The binder, a nanobody, covered a largely hydrophobic surface of the clostridial ribosomal silencing factor RsfS. This surface spanned several strands, neighboring loops and a tyrosine-bearing helical stretch, with acidic side chains around its edges.

Target sequence: MESNQNLAEEIGRLIDSKKGDDIVILDLRGISSVADYFVIASGNSDRQVVAIADHVEDELAKHGIYSKYKDGMKTGRWVVIDYHDILVHIFHKEERDYYNLERLWNDAKKIVLTVDSKGSIHYN

Starting nanobody: QVQLVESGGGLVQPRGSLRLSCAASGFTSEIKIRSWYRQAPGKEREMVSTIILPVGVANYSDSVKGRFTISRDNAKNTVYLHMNSLKPEDTAVYYCNARLFGEEPWGQGTQVTVSS

Structure prediction before any mutation:
């Protein structure tokens, strides 16, 4: 993976493959010195949230990409996976609506990600 | 129940610095977001800075970017607002806020006055 945008998109594809919903990429470049991107998605249950997070980590590990830090796996309500310049946020739908990170970072460029049946990424 | 106590406000000269503290007590392990807000007389309360815990990623309003820094000390359940290059426009009551699912407790506020 040659760029952080490509990695964020691949994470979005992995989330989609486990039926994650409402996948959004926030572009924080020029806004935050801590991260370049958020990848935000939802699961319908705490168990699905955990399954999505595990899938992302397992698949990226096959390519030598490892998280620095992970939080929230015990509850499955809000899992954060830290890939240095990319923070992956996998929420139970209730927690996503409540915390509304997209509003907190409303000055970031928001990219709504759709993956078709062939695995190709489409925006908007 | 979560309780928040601000401290560190006061009178300061322009271009001066001040550090505000917000200590949390009670059921603090579920707090996911801590924020600072401020309200000047006759104005609406506005967000100053927000931090996601424990990861520590933060955002700032445009009016304070480059001058203010939010930080946390997880062992003390405390967040700080480090204010530098203070201007008379920064005069306000500063409130800390915490967000956990279903609850959004607020502190009572601490006054910051930047003399002209």
């Amino acid at each position: 993976m040659e760029s952080n945008q490509n990695l964020a998109e691949e994470i979005g594809r992995l989330i989609d493959s486990k039926k994650g919903d409402d996948i959004v990429i926030l572009d924080l470049r020029g806004i935050s010195s801590v991260a370049d991107y958020f990848v935000i998605a939802s699961g319908n249950s705490d168990r699905q949230v955990v399954a999505i997070a595990d899938h992302v980590e397992d698949e990226l590990a096959k390519h030598g990409i490892y998280s620095k830090y992970k939080d929230g796996m015990k509850t499955g309500r809000w899992v954060v996976i830290d890939y240095h310049d990319i923070l992956v946020h996998i929420f139970h739908k209730e927690e996503r609506d409540y915390y509304n990170l997209e509003r907190l970072w409303n000055d970031a460029k928001k990219i709504v990600l759709t993956v078709d049946s062939k695995g190709s990424i489409h925006y908007n | 129940q979560v309780q928040l106590v601000e401290s560190g406000g006061g009178l300061v000269q322009p271009r001066g610095s001040l550090r505000l503290s917000c200590a949390a007590s009670g059921f603090t392990s579920e707090i996911k977001i801590r924020s600072w807000y401020r309200q000047a007389p006759g104005k609406e309360r506005e967000m100053v800075s927000t931090i996601i815990l424990p990861v520590g990623v933060a955002n700032y309003s445009d009016s304070v970017k480059g001058r203010f820094t939010i930080s946390r000390d997880n062992a003390k359940n405390t967040v700080y607002l480090h204010m530098n290059s203070l201007k008379p426009e920064d005069t306000a009551v500063y409130y800390c806020n915490a967000r956990l699912f279903g609850e959004e407790p607020w502190g009572q506020g601490t006054q910051v006055t930047v003399s002209s």

Residues are numbered sequentially along each chain, without an antibody scheme. All structures were computed, and each change in binding reflects how a structure prediction model rated that variant's interface, not a measurement.

At the start, the binder's CDR1 rested on target W78 and Y99, CDR2 stretched from target Y69 across F38 to W105, and CDR3 lay along target E94 to Y99. Each trial was compared with the parent, the best design up to then.

## Trial 1: T50S and F101L

The predicted effect of T50S with F101L was negative. Binder position 50, in CDR2, only grazed target L104 either way. In CDR3, leucine kept the backbone hydrogen bond to target Y99 and packing on E95, but traded E94 and Y98 for R77. Losing the aromatic ring may have mattered, though neither replacement was isolated.

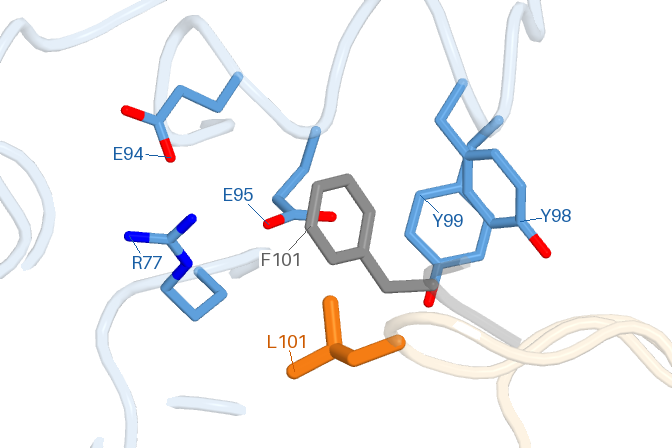
F101L beside target R77, E94, E95, Y98 and Y99, with the old side chain gray, the new one orange and target residues blue. These views use one predicted model apiece and draw its polar contacts as dashes; the discussion ignores those that don't recur across predictions.

## Trial 2: R99F and L100W

These CDR3 replacements were computed to be strongly unfavorable. Binder R99 had hydrogen-bonded to the backbone of target Y98 and Y99, while binder L100 bonded to Y98 through its own backbone. The variant could not be placed reliably, perhaps because two bulky rings crowded the loop.

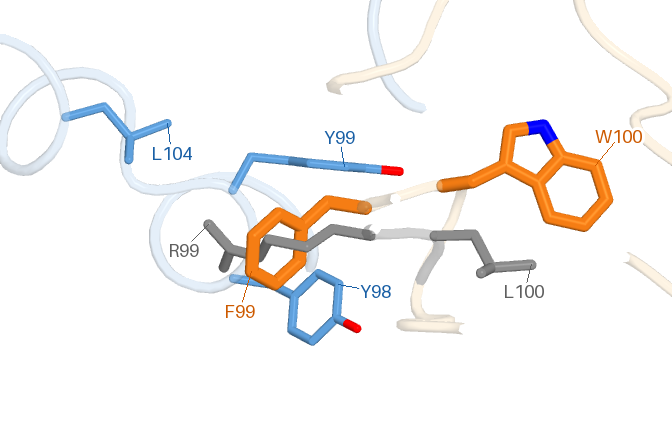
R99F and L100W near target Y98, Y99 and L104.

## Trial 3: P54W and E104I

P54W with E104I was predicted to be harmless but no improvement. In CDR2, tryptophan stayed against target D71 and swapped Y69 for V80. In CDR3, isoleucine gained packing and a backbone bond to target Y98, while binder L100 lost its bond there. Gains and losses may have cancelled, and the parent stayed.

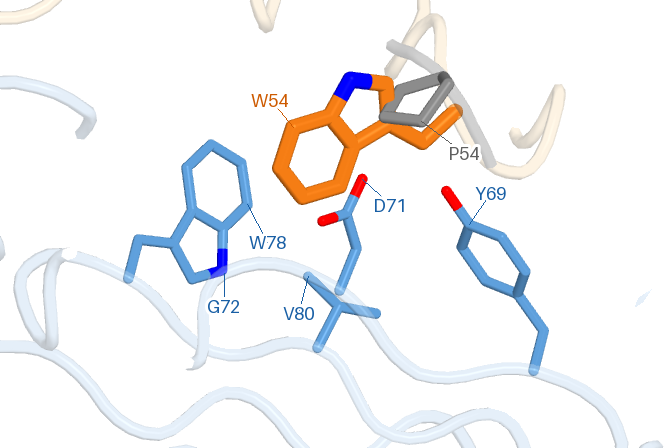
P54W among target Y69, D71, W78 and V80.

## Trial 4: G102A

Adding a methyl group to CDR3 with G102A had a negative predicted effect. Glycine and alanine both merely brushed target Y98, so the contacts did not explain the result.

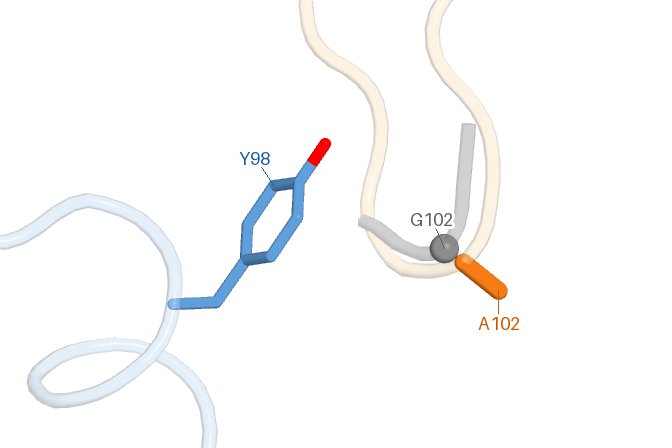
G102A next to target Y98.

## Trial 5: A58V, N59D and G102R

Together, A58V, N59D and G102R were predicted to be very harmful, and no dependable pose emerged. Binder A58 and G102 had made little contact, whereas N59, in CDR2, had hydrogen-bonded to the backbone of target L104 and packed on W105. Disturbing N59 was therefore a plausible cause.

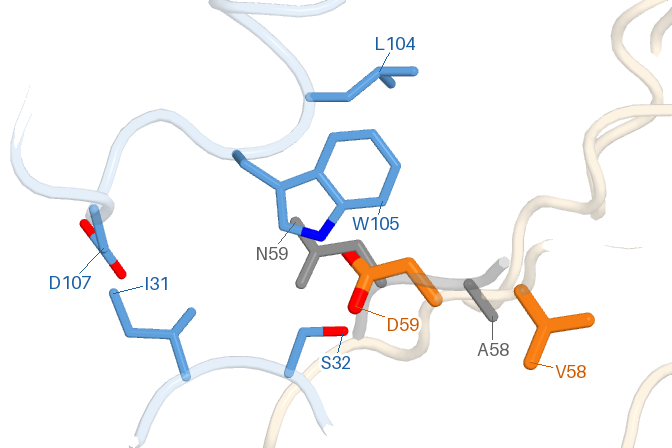
N59D and A58V near target L104, W105 and D107.

## Trial 6: R99K and L100M

R99K with L100M was computed to be favorable and became the parent. Lysine kept the hydrogen bond to target Y98's backbone, lost the one to Y99, and packed on both tyrosines instead of Y99 alone. Methionine preserved leucine's backbone bond. A slimmer chain at 99 may have fitted the rings better, although credit could not be divided.

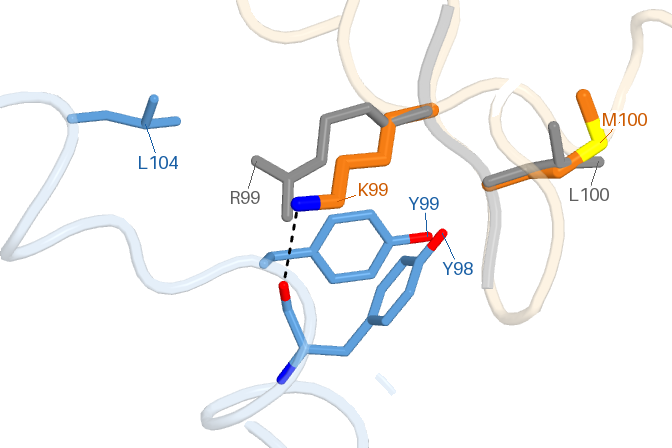
R99K and L100M beside target Y98, Y99 and L104.

## Trial 7: M100R

The predicted effect of M100R was neutral, leaving the parent unchanged. Arginine made the same backbone bond to target Y98 as methionine. That bond needs no particular side chain, which probably explained the tolerance for a charge.

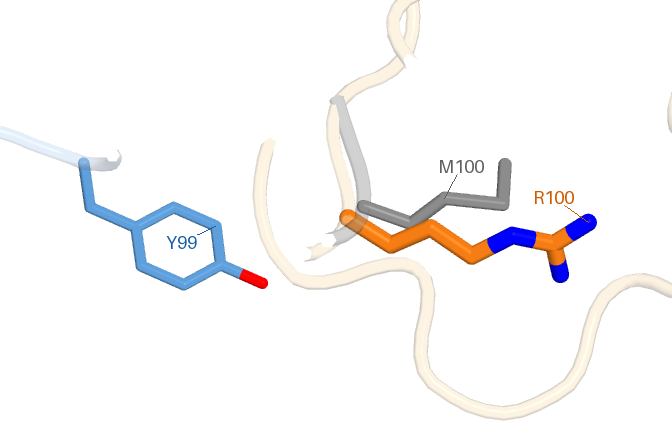
M100R near target Y99.

## Trial 8: V57L and M100G

This pair was predicted to be severely harmful. In CDR2, leucine kept valine's packing on target V34, F38 and L87 but lost W105. Glycine retained the backbone bond to target Y98, though binder E103 lost its own. Crowding at 57 or a loosened CDR3 could have been responsible.

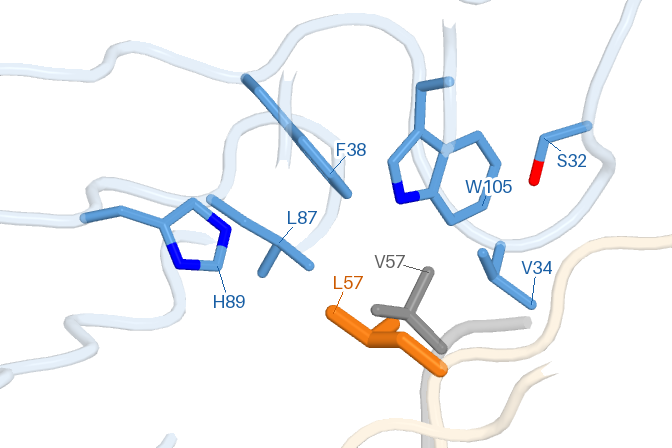
V57L among target V34, F38, L87 and W105.

## Trial 9: T50R

T50R was computed to be neither favorable nor unfavorable, and was not kept. Where threonine had hardly reached target L104, arginine packed on it and hydrogen-bonded to its backbone. Meanwhile, framework K65 of the binder lost its salt bridge to target D107, possibly offsetting the gain.

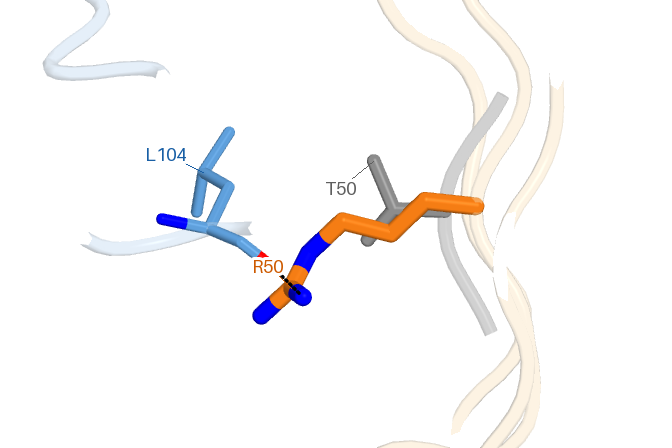
T50R beside target L104.

## Trial 10: F101Y and E103Q

These CDR3 replacements were predicted to be harmless, without displacing the parent. Tyrosine lost packing on target E94 and Y98 but kept E95 and the backbone bond to Y99. Glutamine preserved glutamate's backbone bond to target Y98, suggesting that the charge was dispensable.

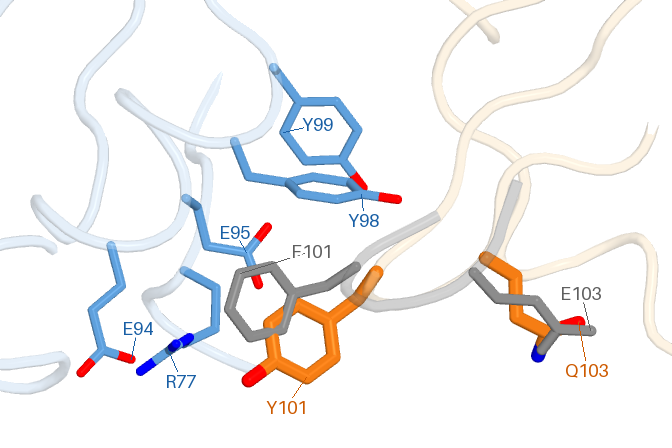
F101Y and E103Q near target E94, E95, Y98 and Y99.

## Trial 11: V57R

The predicted effect of V57R was strongly negative. Arginine gained a salt bridge to target D82 and hydrogen bonds to the backbone of V34 and H84, but gave up valine's packing on F38 and W105. Binder K65 also lost its salt bridge. The new polar contacts apparently could not repay forcing a long, charged chain into a hydrophobic site.

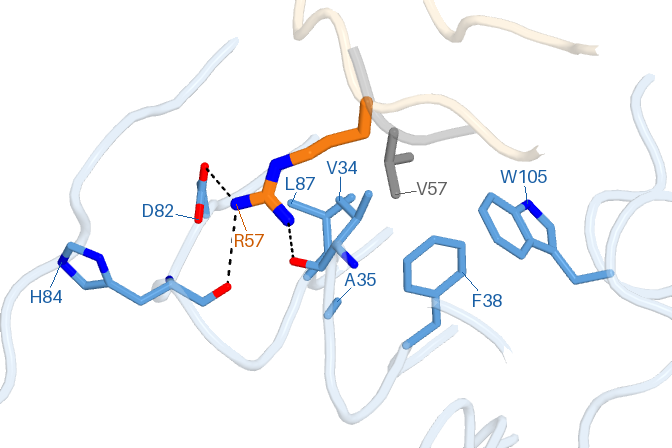
V57R among target V34, F38, D82, H84, L87 and W105.

## Trial 12: N59R

N59R was computed to be highly unfavorable, and its position on the target was uncertain. Arginine might have seemed a good partner for nearby target D107, but it probably could not reproduce asparagine's compact fit against W105 and the L104 backbone.

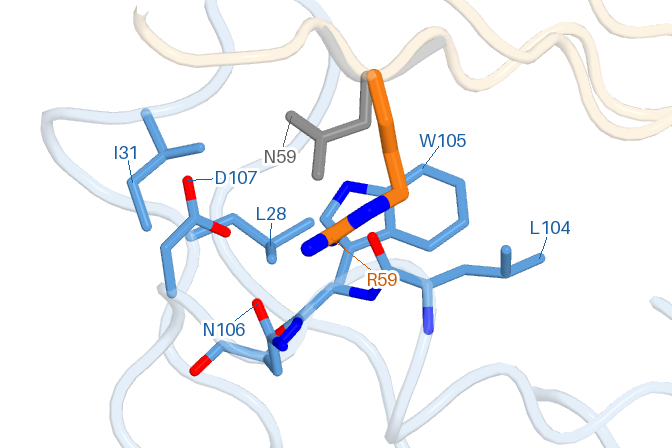
N59R laid onto the parent's pose, near target L104, W105 and D107.

## Trial 13: N59D

N59D on its own had a large negative predicted effect. Aspartate still packed on target W105, but the hydrogen bond to the L104 backbone vanished, as did binder K65's salt bridge. Aspartate matches asparagine in size but cannot normally donate a side-chain hydrogen bond, and its charge may have repelled target D107.

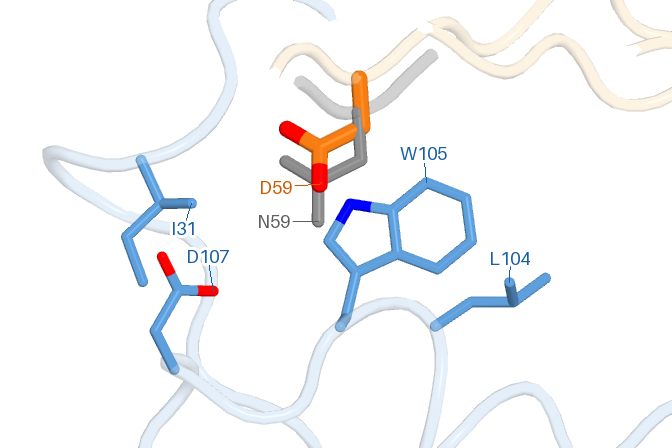
N59D beside target L104, W105 and D107.

## Trial 14: V57A, K99M and M100R

These three replacements were predicted to be helpful and were carried forward. Alanine touched only target F38, giving up V34, L87 and W105. Methionine packed on target Y98 and Y99 without lysine's hydrogen bond, and arginine kept the backbone bond at 100. Since M100R alone had been neutral, the gain may have come from relieved crowding at 57, an uncharged chain at 99, or both.

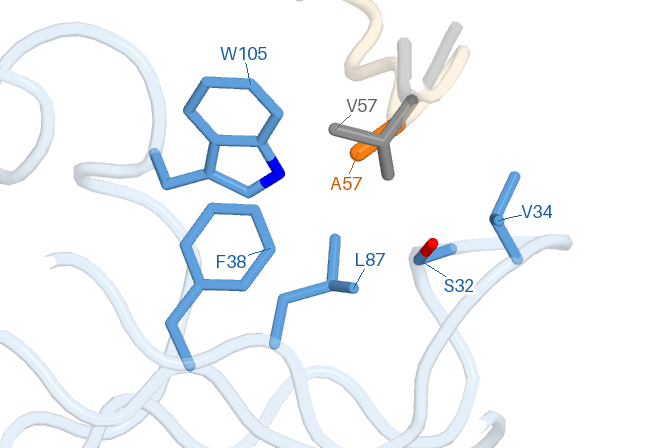
V57A near target V34, F38, L87 and W105.

## Trial 15: V55I and F101Y

The predicted effect of V55I with F101Y was negligible, so the parent stood. In CDR2, isoleucine added target Y69 and V80 to valine's contact with L87, while binder P54 lost Y69. Tyrosine reproduced all of phenylalanine's contacts, again suggesting that either ring suited the site.

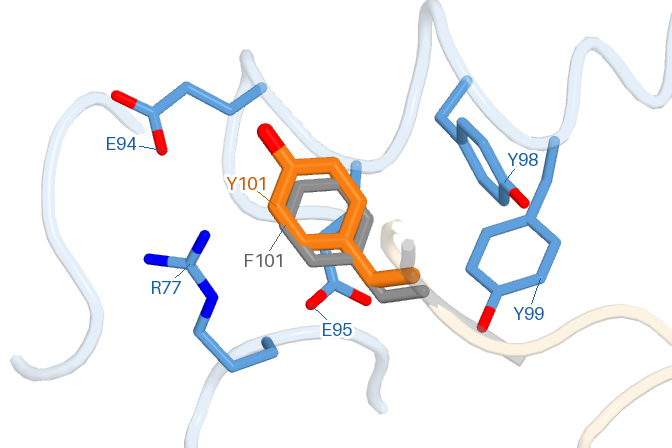
F101Y beside target E94, E95, Y98 and Y99.

## Trial 16: I33M and G102V

I33M with G102V was predicted to be harmless, but was not adopted. In CDR1, methionine covered target W78, Y99 and L104 as isoleucine had, although CDR2 shed a few contacts. Valine, like glycine, scarcely met target Y98. Its tolerance here argued against a strict need for glycine at 102.

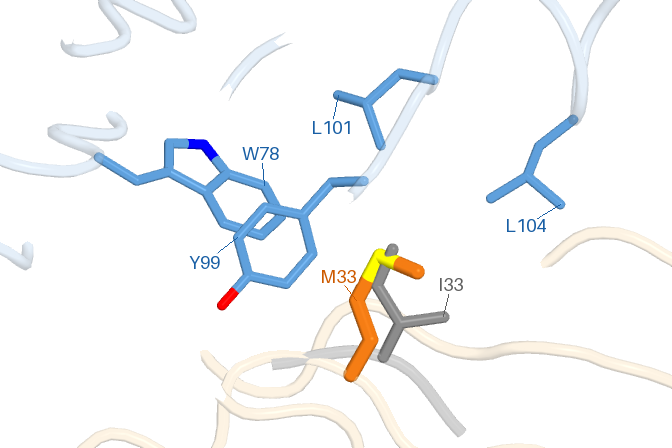
I33M among target W78, Y99, L101 and L104.

## Trial 17: T50N and F101V

T50N with F101V was computed to be unfavorable. Asparagine lost threonine's packing on target W105, and binder N59 lost a hydrogen bond to target D107. Valine packed on target E95, Y98 and Y99 but lacked phenylalanine's E94 contact and backbone bond. As in trial 1, ring removal coincided with a change at 50, leaving the cause unresolved.

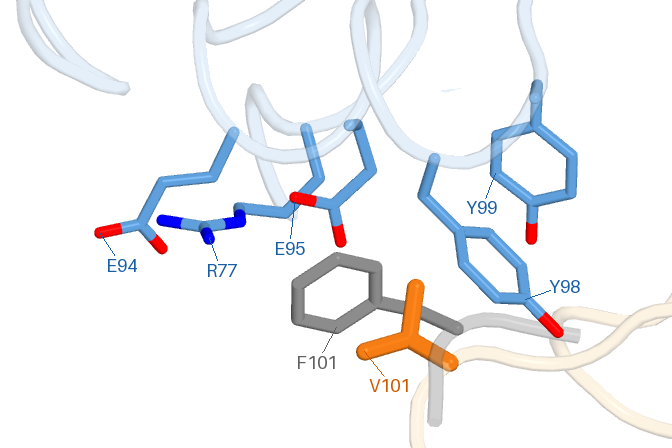
F101V near target E94, E95, Y98 and Y99.

## Trial 18: P54R

The predicted effect of P54R was positive, and it was kept. Arginine retained proline's packing on target Y69 and D71, added W78 and V80, and hydrogen-bonded to the W78 backbone. It also formed a salt bridge with target D71, which binder K32 relinquished. Since tryptophan had brought no evident gain, charge and hydrogen bonding probably mattered more than bulk.

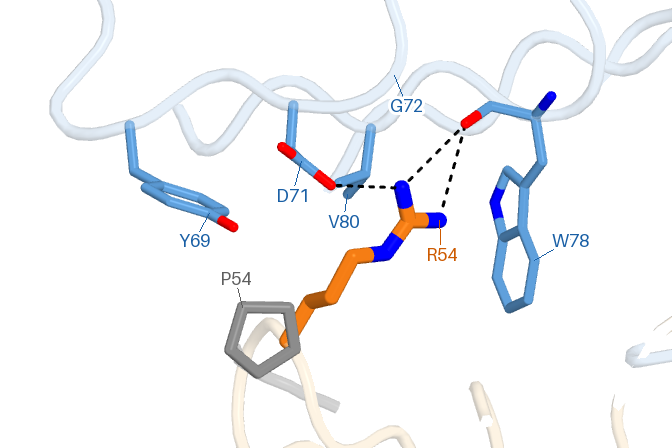
P54R among target Y69, D71, W78 and V80.

## What the target wants

The best design carried P54R, V57A, R99M and L100R relative to the start. Its interface was modelled confidently, and its predicted binding was far better.

Final nanobody: QVQLVESGGGLVQPRGSLRLSCAASGFTSEIKIRSWYRQAPGKEREMVSTIILRVGAANYSDSVKGRFTISRDNAKNTVYLHMNSLKPEDTAVYYCNAMRFGEEPWGQGTQVTVSS

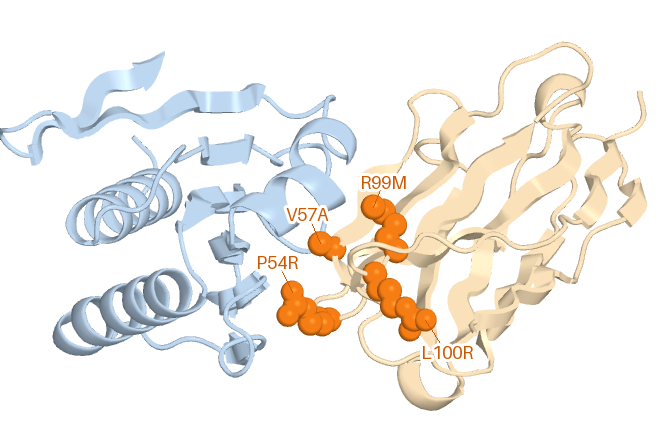
The final complex, with the target pale blue, the binder pale orange and side chains that differ from the start as orange spheres.

The predictions favored a hydrophobic center, with binder I33, I52 and the chain of K32 against target W78 and its neighbors. Around it, they favored arginine at binder 54 to meet target D71, a small nonpolar residue at 57 over target F38, and asparagine at 59 to bond with the target's L104 backbone.

In CDR3, they favored a slim, flexible chain such as methionine at 99 against target Y98 and Y99 and, less certainly, an aromatic ring at 101. Binder positions 100 and 103 bonded through their backbones and accepted some variety.

The predictions argued against arginine or aspartate at 59 and arginine at 57. Leucine at 57, glycine at 100 and bulky rings at 99 and 100 were also suspect, though tried only in combination.